Side-chain changes in a nanobody against a DUF4325 domain-containing protein

The target is a DUF4325 domain-containing protein from the Patescibacteria group, and the sequence used may be a single domain of it. All structures and binding effects described here are computed predictions, not measurements made at the bench.

Target sequence: MTIQISKYGSLLVSRPAGHDAYLSAKAYLLNDSLDKIELDFSGVEVMTPSWLDEFLTPLKKEYGNKVELKFIENPTVQASLATISASEGK

Starting nanobody (VHH): QVQLQESGGGLVQAGGSLRLSCTTSGFDIKYAVLSWFRQAPGEEREFVGRIVTGLGTERYADSVKGRFTISRDNAKNTFYLQMNSLKTEDTAVYYCAALDLPRLEKYWGQGTQVTVSS

Predicted starting complex, target first:
Amino acid sequence: MTIQISKYGSLLVSRPAGHDAYLSAKAYLLNDSLDKIELDFSGVEVMTPSWLDEFLTPLKKEYGNKVELKFIENPTVQASLATISASEGK
Amino acid sequence: QVQLQESGGGLVQAGGSLRLSCTTSGFDIKYAVLSWFRQAPGEEREFVGRIVTGLGTERYADSVKGRFTISRDNAKNTFYLQMNSLKTEDTAVYYCAALDLPRLEKYWGQGTQVTVSS
Repeated sequence: MTIQISKYGSLLVSRPAGHDAYLSAKAYLLNDSLDKIELDFSGVEVMTPSWLDEFLTPLKKEYGNKVELKFIENPTVQASLATISASEGK
Repeated sequence: QVQLQESGGGLVQAGGSLRLSCTTSGFDIKYAVLSWFRQAPGEEREFVGRIVTGLGTERYADSVKGRFTISRDNAKNTFYLQMNSLKTEDTAVYYCAALDLPRLEKYWGQGTQVTVSS
């Protein structure tokens, strides 16, 4: 299944908003029988590590290598990904 | 499937230069965080430097700043560590590492020995 990240907004900046987006995805989109979860980052204008950590970290913990990211060319998306990954032990 | 392999290690005199290569396969380095680490005997693995490929931003440990430079050749799926003005304290096993951003997976090389003699 594909989750369009920009449906949660084009300015994805706060930790509470990221948490709310994760709970929404979990409640309405996600289930245990999914083979693959694609996160589509097209349409995102600004993202912060705080928003991304609240959405992506629990998703990756639950679904592991079933999670794949697409259209990550946006600089703030790449910076946020690098920041979250560096805090995991450099 | 995914492989990282360092090459170019060896023995070099202090003040000399050496260029390490990390040849990769199984992912695209254009969408990655590319890193170098090192480990001296009896010490913990130490960060040397990284580049976020899509941004071009670089960060280096203070101990190597101004002496070491990361570069890459996307067409060859290979990245490099240029080491200049080498010191005996640069003696270590050097590891390349990559975070594959689309997959959120981190890969490690096997290491190459660099020995700097006085």

Residues are numbered sequentially along each chain, not by an antibody scheme. In the starting design, the binder's CDR3 supplies much of the interface. Its Leu104 rests against target Leu56, Lys60 and Leu69, its Leu101 against Ile72 and Leu81, and its Leu99 against Ser85. The backbone of binder Pro102 hydrogen-bonds to that of target Leu69, in a strand, and the backbone of binder Arg103 bonds to target Lys60.

Along a target helix, Pro75, Gln78 and Ala79 meet Leu55 of CDR2, while Ala82 meets Val33 of CDR1. The binder's framework Phe37 touches the target's terminal Lys90. Each design below makes one mutation in the parent, meaning the best design so far, and is compared with it.

1. Changing Tyr31 to Val in CDR1 is predicted to be tolerated, with no real gain or loss. The tyrosine only grazes target Glu73, whereas valine settles against the neighbouring Ile72 in the same target loop. The ring appears to contribute little in this parent, and the new hydrophobic contact brings no clear benefit. Tyr31 stays.

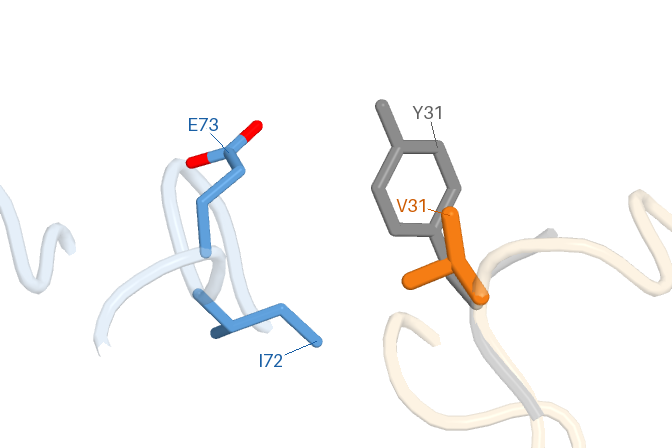
Binder Tyr31 to Val beside target Ile72 and Glu73, with the old side chain gray, the new one orange and target residues blue. The close-ups each come from a single predicted structure, whose polar contacts are dashed; the description keeps to bonds found in a majority of the models.

2. Pro102 to Thr in CDR3 leaves the design about level with the parent by the score. The hydrogen bond to target Leu69 survives, as suits a bond made between backbones. Positions 102 and 101 of the binder both lose contact with target Ile72, while binder Tyr31 gains a hydrogen bond to Glu73. These changes may offset each other, and the proline is kept.

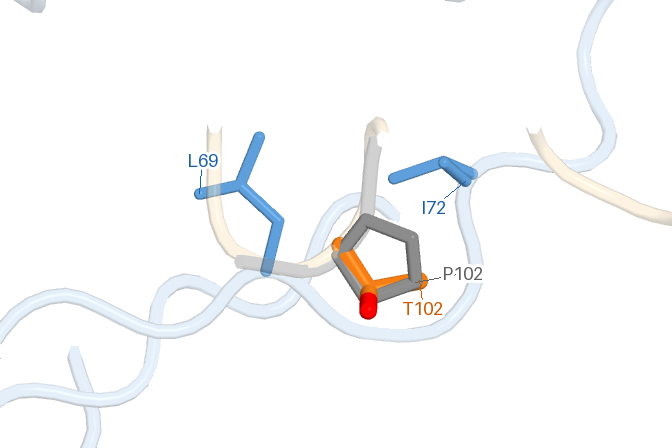
Binder Pro102 to Thr, with target Leu69 and Ile72.

3. With Leu99 to Tyr in CDR3, the nanobody is predicted to bind more tightly. Either side chain lies against Ser85 on the target helix, though a ring bearing a hydroxyl may suit this small polar residue better. Elsewhere, binder Tyr31 gains a hydrogen bond to target Glu73, and binder Arg103 loses its backbone bond to Lys60, so the contacts offer no single explanation. This design becomes the parent.

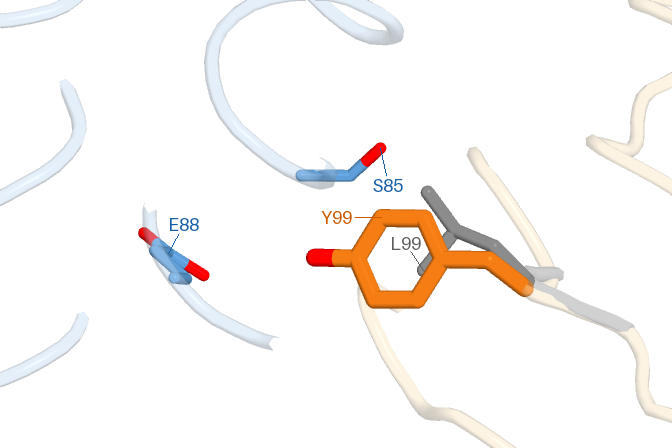
Binder Leu99 to Tyr, near target Ser85 and Glu88.

4. Val52 to Leu in CDR2 is predicted to be severely damaging. Valine sits against target Ala82, and the longer leucine reaches Gln78 as well, but binder Leu55 loses its own contact with Gln78. The extra bulk probably crowds a well-placed neighbour, which shows why a new contact must be judged alongside what it displaces. Val52 is retained.

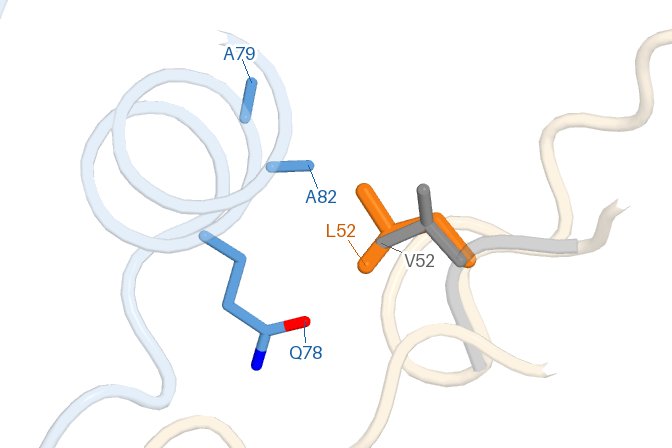
Binder Val52 to Leu, with target Gln78, Ala79 and Ala82.

5. On changing Gly54 to Thr, also in CDR2, the modelled interface deteriorates sharply. Glycine just brushes target Gln78. Threonine presses against it, while binder Val52 comes away from target Ala82. A branched side chain may hold the loop off the helix, or the loop may need the backbone freedom of glycine. The parent is unchanged.

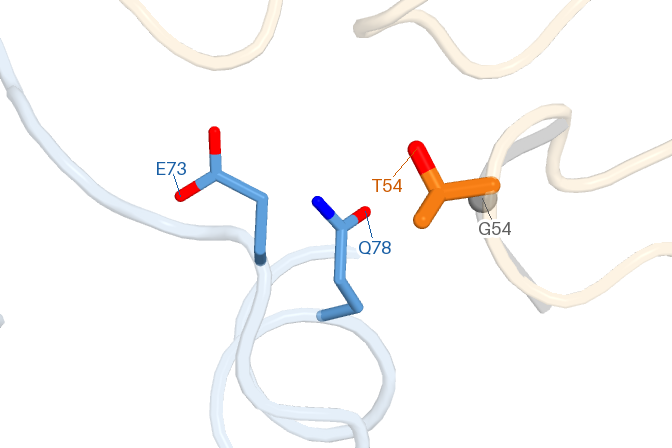
Binder Gly54 to Thr, alongside target Glu73 and Gln78.

6. Glu105 to Asp in CDR3 is predicted to be roughly neutral. Glutamate has only a glancing contact with target Asn65, and the shorter aspartate forms a salt bridge with target Lys60. Surface ion pairs often yield little, because both charges give up favorable contacts with water, and that may be the case here. Glu105 stays.

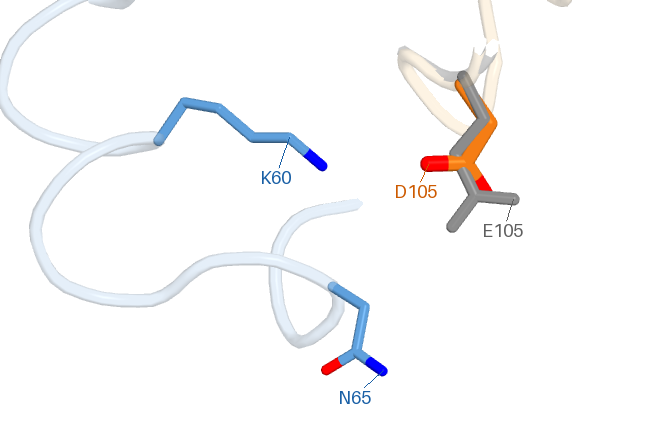
Binder Glu105 to Asp, with target Lys60 and Asn65.

7. Lys106 to Arg in CDR3 is predicted to be advantageous. Lysine scarcely reaches target Gly89, whereas arginine lies against target Lys90 and hydrogen-bonds to its backbone. Since the positive charge is conserved, the gain plausibly comes from the longer reach and additional hydrogen-bond donors of arginine. Arg106 is carried forward with Tyr99.

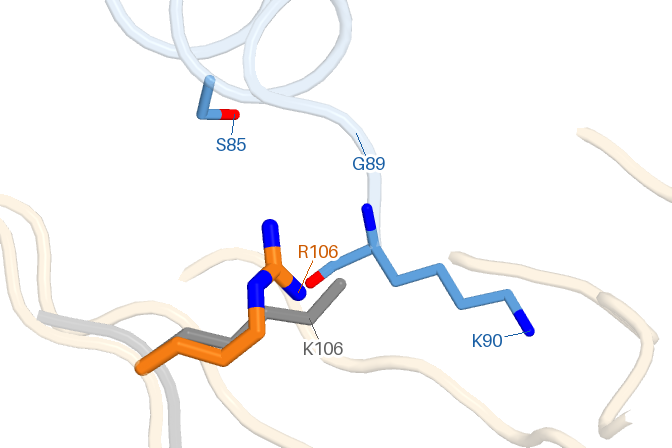
Binder Lys106 to Arg, near target Ser85, Gly89 and Lys90.

8. Leu55 to Ser in CDR2 makes the nanobody much less likely to bind, by the model. Leucine covers target Pro75, Gln78 and Ala79, but serine keeps only Pro75. Binder Val52 shifts from target Ala82 to Gln78, and the backbone of binder Gly54 gains a hydrogen bond to Gln78. These adjustments apparently cannot replace the nonpolar cover over the helix, and Leu55 remains.

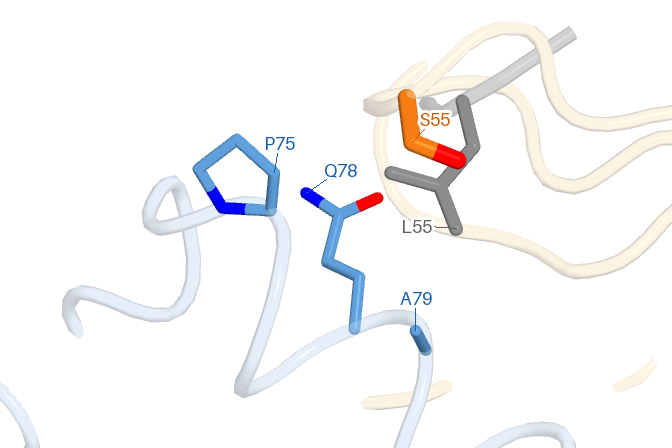
Binder Leu55 to Ser, with target Pro75, Gln78 and Ala79.

9. The design carrying Arg106 to Glu in CDR3 is inferior by the score. The packing and hydrogen bond with target Lys90 disappear, leaving only a faint contact with Ser87. An acid might seem a natural partner for lysine, but the arginine's bond is to the backbone, and a carboxylate cannot donate such a bond. That loss is a likely cause, and the parent keeps Arg106.

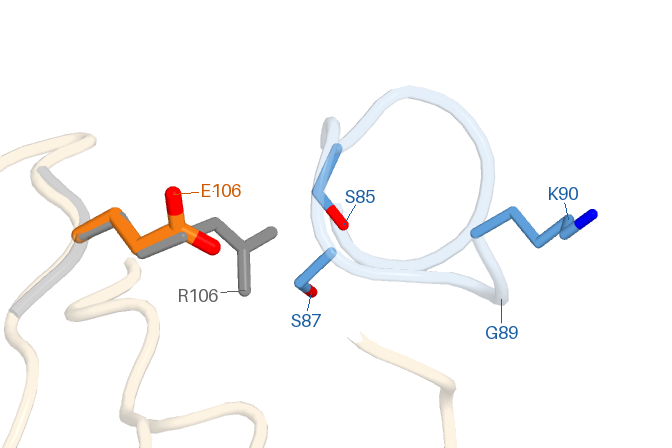
Binder Arg106 to Glu, with target Ser85, Ser87, Gly89 and Lys90.

10. On changing Leu101 to Phe in CDR3, the modelled interface improves greatly. Phenylalanine retains the leucine's contacts with target Ile72 and Leu81 and extends to Gln78 and Ala82. The broad ring seems to fill space between the target's loop and helix that leucine leaves open. Binder Glu105 also gains a salt bridge with target Lys60. Phe101 joins Tyr99 and Arg106 in the new parent.

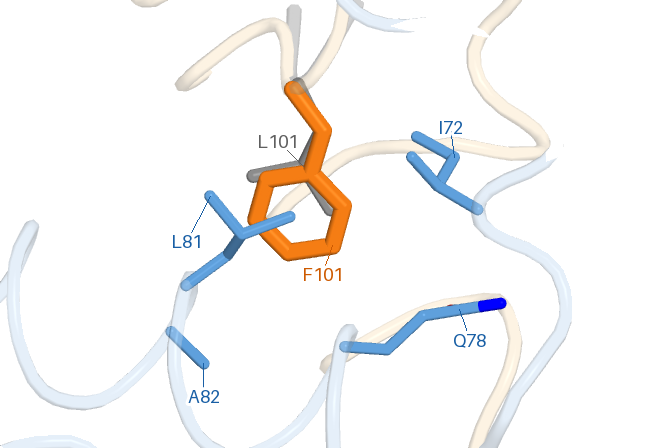
Binder Leu101 to Phe, among target Ile72, Gln78, Leu81 and Ala82.

11. With Tyr31 to Glu in CDR1, the nanobody is predicted to bind more weakly. In this parent the tyrosine rests on target Ile72 and Glu73 and hydrogen-bonds to the latter. Glutamate still meets Ile72, but it places a negative charge close to that of Glu73. Trading a hydrogen bond for repulsion probably explains the decline, and Tyr31 is kept.

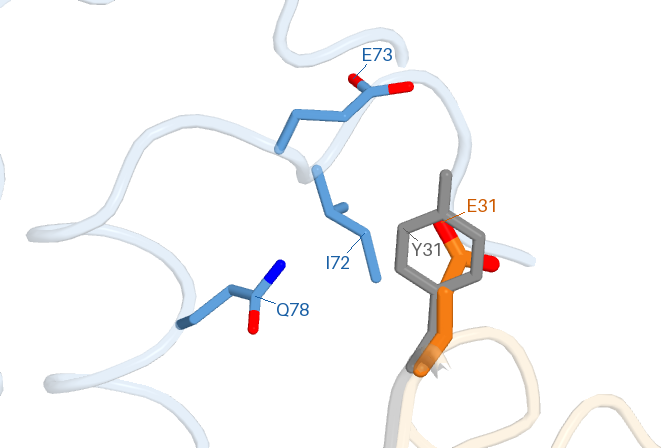
Binder Tyr31 to Glu, beside target Ile72, Glu73 and Gln78.

12. Leu104 to Asn in CDR3 is predicted to be highly damaging. Leucine nestles against target Leu56, Lys60 and Leu69, where a helix meets a strand. Asparagine is similar in size but polar, and it holds on to Lys60 alone. Losing both target leucines appears to cost far more than binder Phe37 recovers by gaining contact with target Lys90. The parent stands.

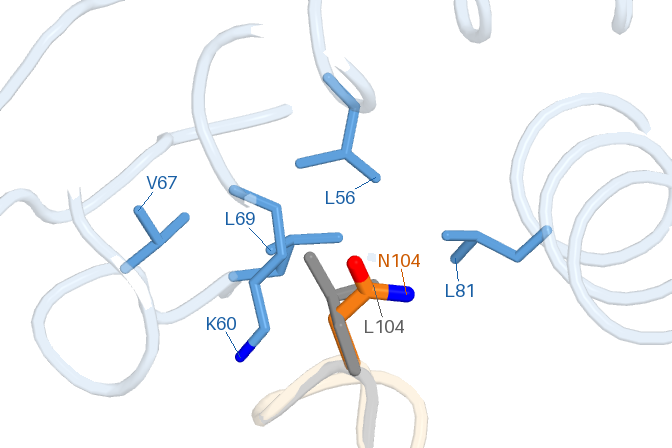
Binder Leu104 to Asn, with target Leu56, Lys60, Val67, Leu69 and Leu81.

13. Leu104 to Asp makes the nanobody far less likely to bind, by the model. The complex cannot be placed reliably, so there are no new contacts to interpret. A reasonable inference is that burying a charge against target Leu56 and Leu69 is too costly, even with Lys60 nearby as a possible partner. Leu104 stays.

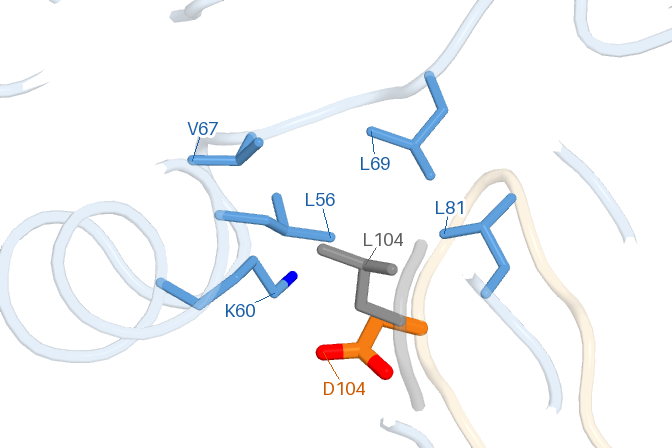
Binder Leu104 to Asp, with target Leu56, Lys60, Val67, Leu69 and Leu81.

14. Tyr31 to Val, now made in the current parent, gives a design that is inferior by the score. Valine merely skims target Ile72 and Gln78, giving up the tyrosine's packing on the loop and its hydrogen bond to Glu73. The same mutation is tolerated in design 1, whose parent lacks those interactions. Its cost therefore seems to depend on how the rest of the binder positions CDR1. The tyrosine remains.

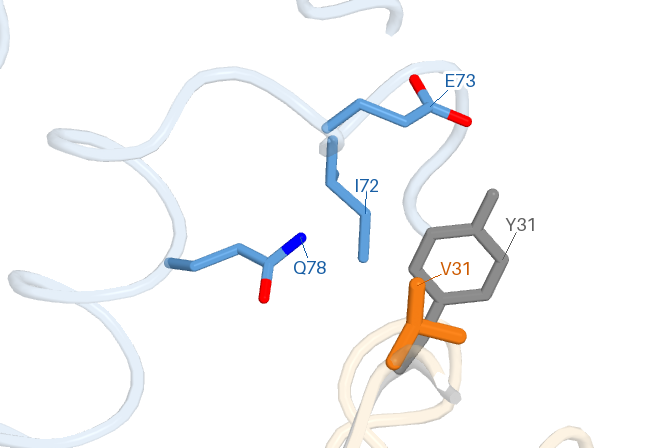
Binder Tyr31 to Val, near target Ile72, Glu73 and Gln78.

15. With Leu55 to Asp in CDR2, the nanobody is predicted to bind much more weakly. Aspartate leaves target Pro75 and Gln78 and hardly meets Ala79, probably because a short, charged group prefers water to this largely nonpolar patch. Binder Gly54 gains a backbone hydrogen bond to Gln78, but the salt bridge from binder Glu105 to target Lys60 is lost. The mutation is not kept.

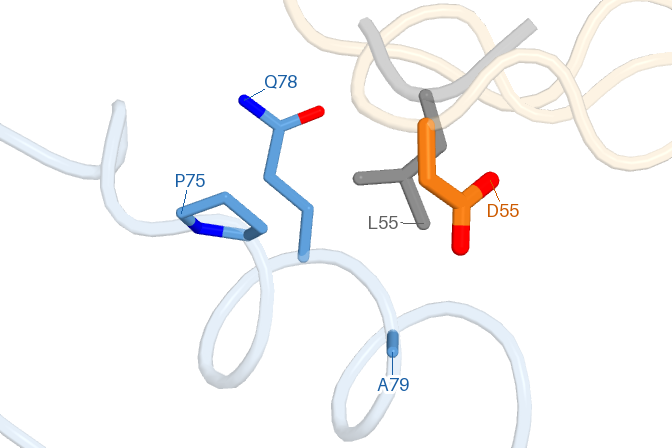
Binder Leu55 to Asp, alongside target Pro75, Gln78 and Ala79.

16. On changing Leu104 to Phe in CDR3, the modelled interface deteriorates greatly. The ring keeps the contacts with target Leu56, Lys60 and Leu69 and adds Val67. However, binder Val33, Tyr99 and Phe101 lose their respective contacts with target Ala82, Ser85 and Ile72. The larger residue may lever the binder out of position, so an exchange that suits position 101 does not transfer here. Leu104 is retained.

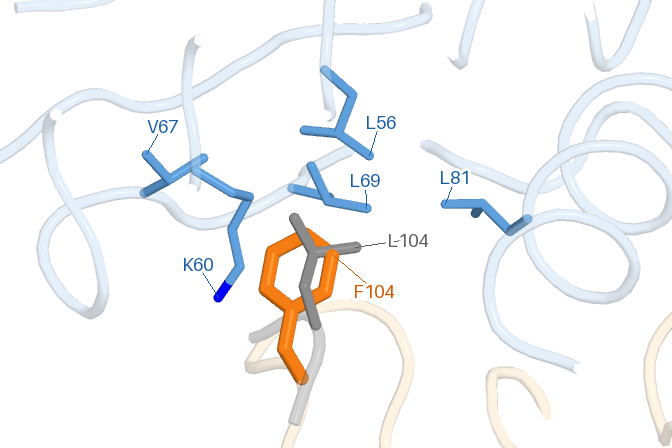
Binder Leu104 to Phe, among target Leu56, Lys60, Val67, Leu69 and Leu81.

17. Tyr99 to Phe in CDR3 is predicted to be tolerated, leaving the design about equal to the parent. Both rings lie against target Ser85. Because the mutation removes only the hydroxyl, it suggests that the advantage over leucine in design 3 comes from the aromatic ring rather than its polar tip. The parent keeps Tyr99.

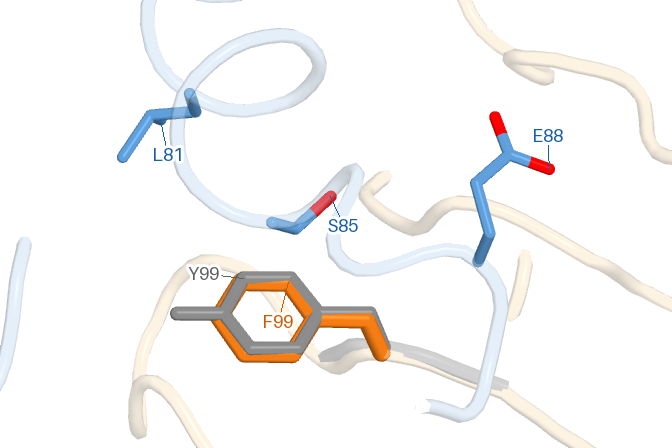
Binder Tyr99 to Phe, with target Leu81, Ser85 and Glu88.

18. The design carrying Leu55 to Trp in CDR2 is far inferior by the score. Where leucine covers target Pro75, Gln78 and Ala79, tryptophan finds no consistent contact, and binder Glu105 loses its salt bridge with target Lys60. The indole is probably too bulky for this spot, suggesting that hydrophobic character is not enough without the shape to match. Leu55 stays.

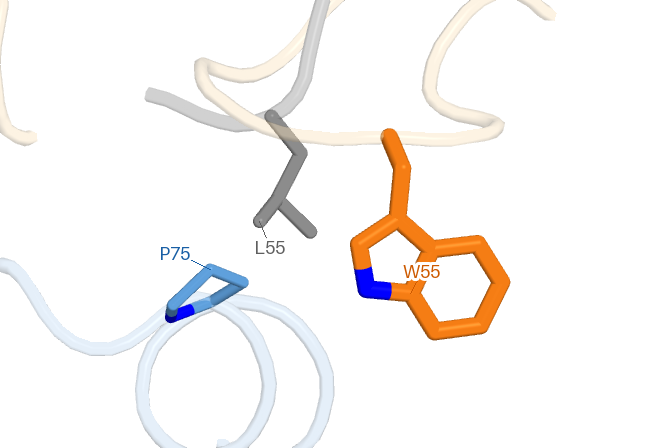
Binder Leu55 to Trp near target Pro75, with the old binder laid onto the new pose.

19. Leu55 to Arg is predicted to be strongly damaging. Of the leucine's contacts along the target helix, only a light touch on Pro75 remains, and the salt bridge between binder Glu105 and target Lys60 again disappears. A long, positive side chain seems no better suited to this patch than a short, negative one. The parent is unchanged.

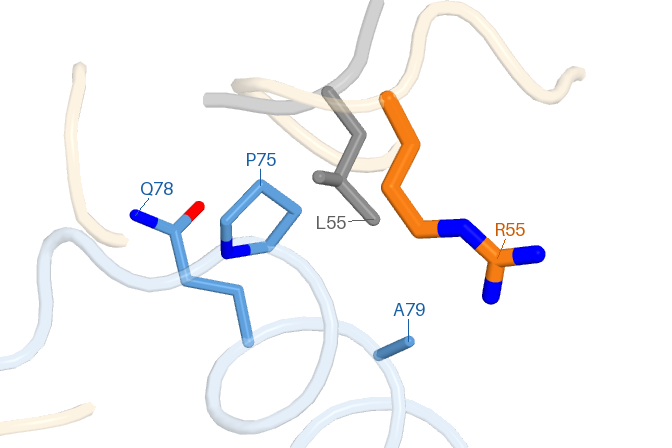
Binder Leu55 to Arg, with target Pro75, Gln78 and Ala79.

The best design overall is design 10, which combines Leu99 to Tyr, Leu101 to Phe and Lys106 to Arg, all in CDR3. It is far superior to the starting design by the score, and its interface is predicted with confidence.

Final sequence: QVQLQESGGGLVQAGGSLRLSCTTSGFDIKYAVLSWFRQAPGEEREFVGRIVTGLGTERYADSVKGRFTISRDNAKNTFYLQMNSLKTEDTAVYYCAAYDFPRLERYWGQGTQVTVSS

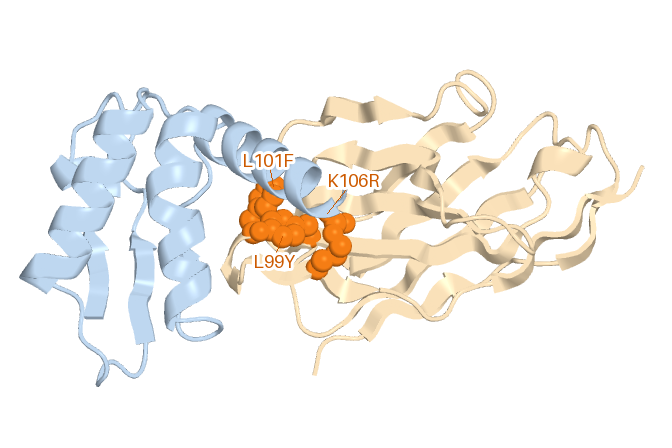
The whole final complex, with the target pale blue, the binder pale orange and the side chains that differ from the start as orange spheres.

The predictions favor a binder with closely fitted hydrophobic side chains at three positions. Position 101 does better with phenylalanine than leucine, spanning target Ile72, Gln78, Leu81 and Ala82. Position 104 favors leucine against target Leu56, Lys60 and Leu69, and position 55 favors leucine over Pro75, Gln78 and Ala79. At both leucines, every polar, charged or aromatic replacement tried carries a large predicted cost. Nearby, compact binder residues appear to suit the helix, with Val33 and Val52 on target Ala82 and glycine at position 54.

Around this core, the predictions favor an aromatic ring at binder position 99 against target Ser85, and tyrosine at 31 to hydrogen-bond with target Glu73. Arginine is preferred at 106, although its contact with target Lys90 is not among those seen in the final complex. Binder positions 102 and 103 supply backbone hydrogen bonds to target Leu69 and Lys60, and either acidic residue at 105 can pair with Lys60. By the model, the things to avoid are negative charge at binder positions 31 and 106, added bulk at 52 and 54, polar or oversized residues at 55 and 104, and a local contact gained by disturbing the packing around it.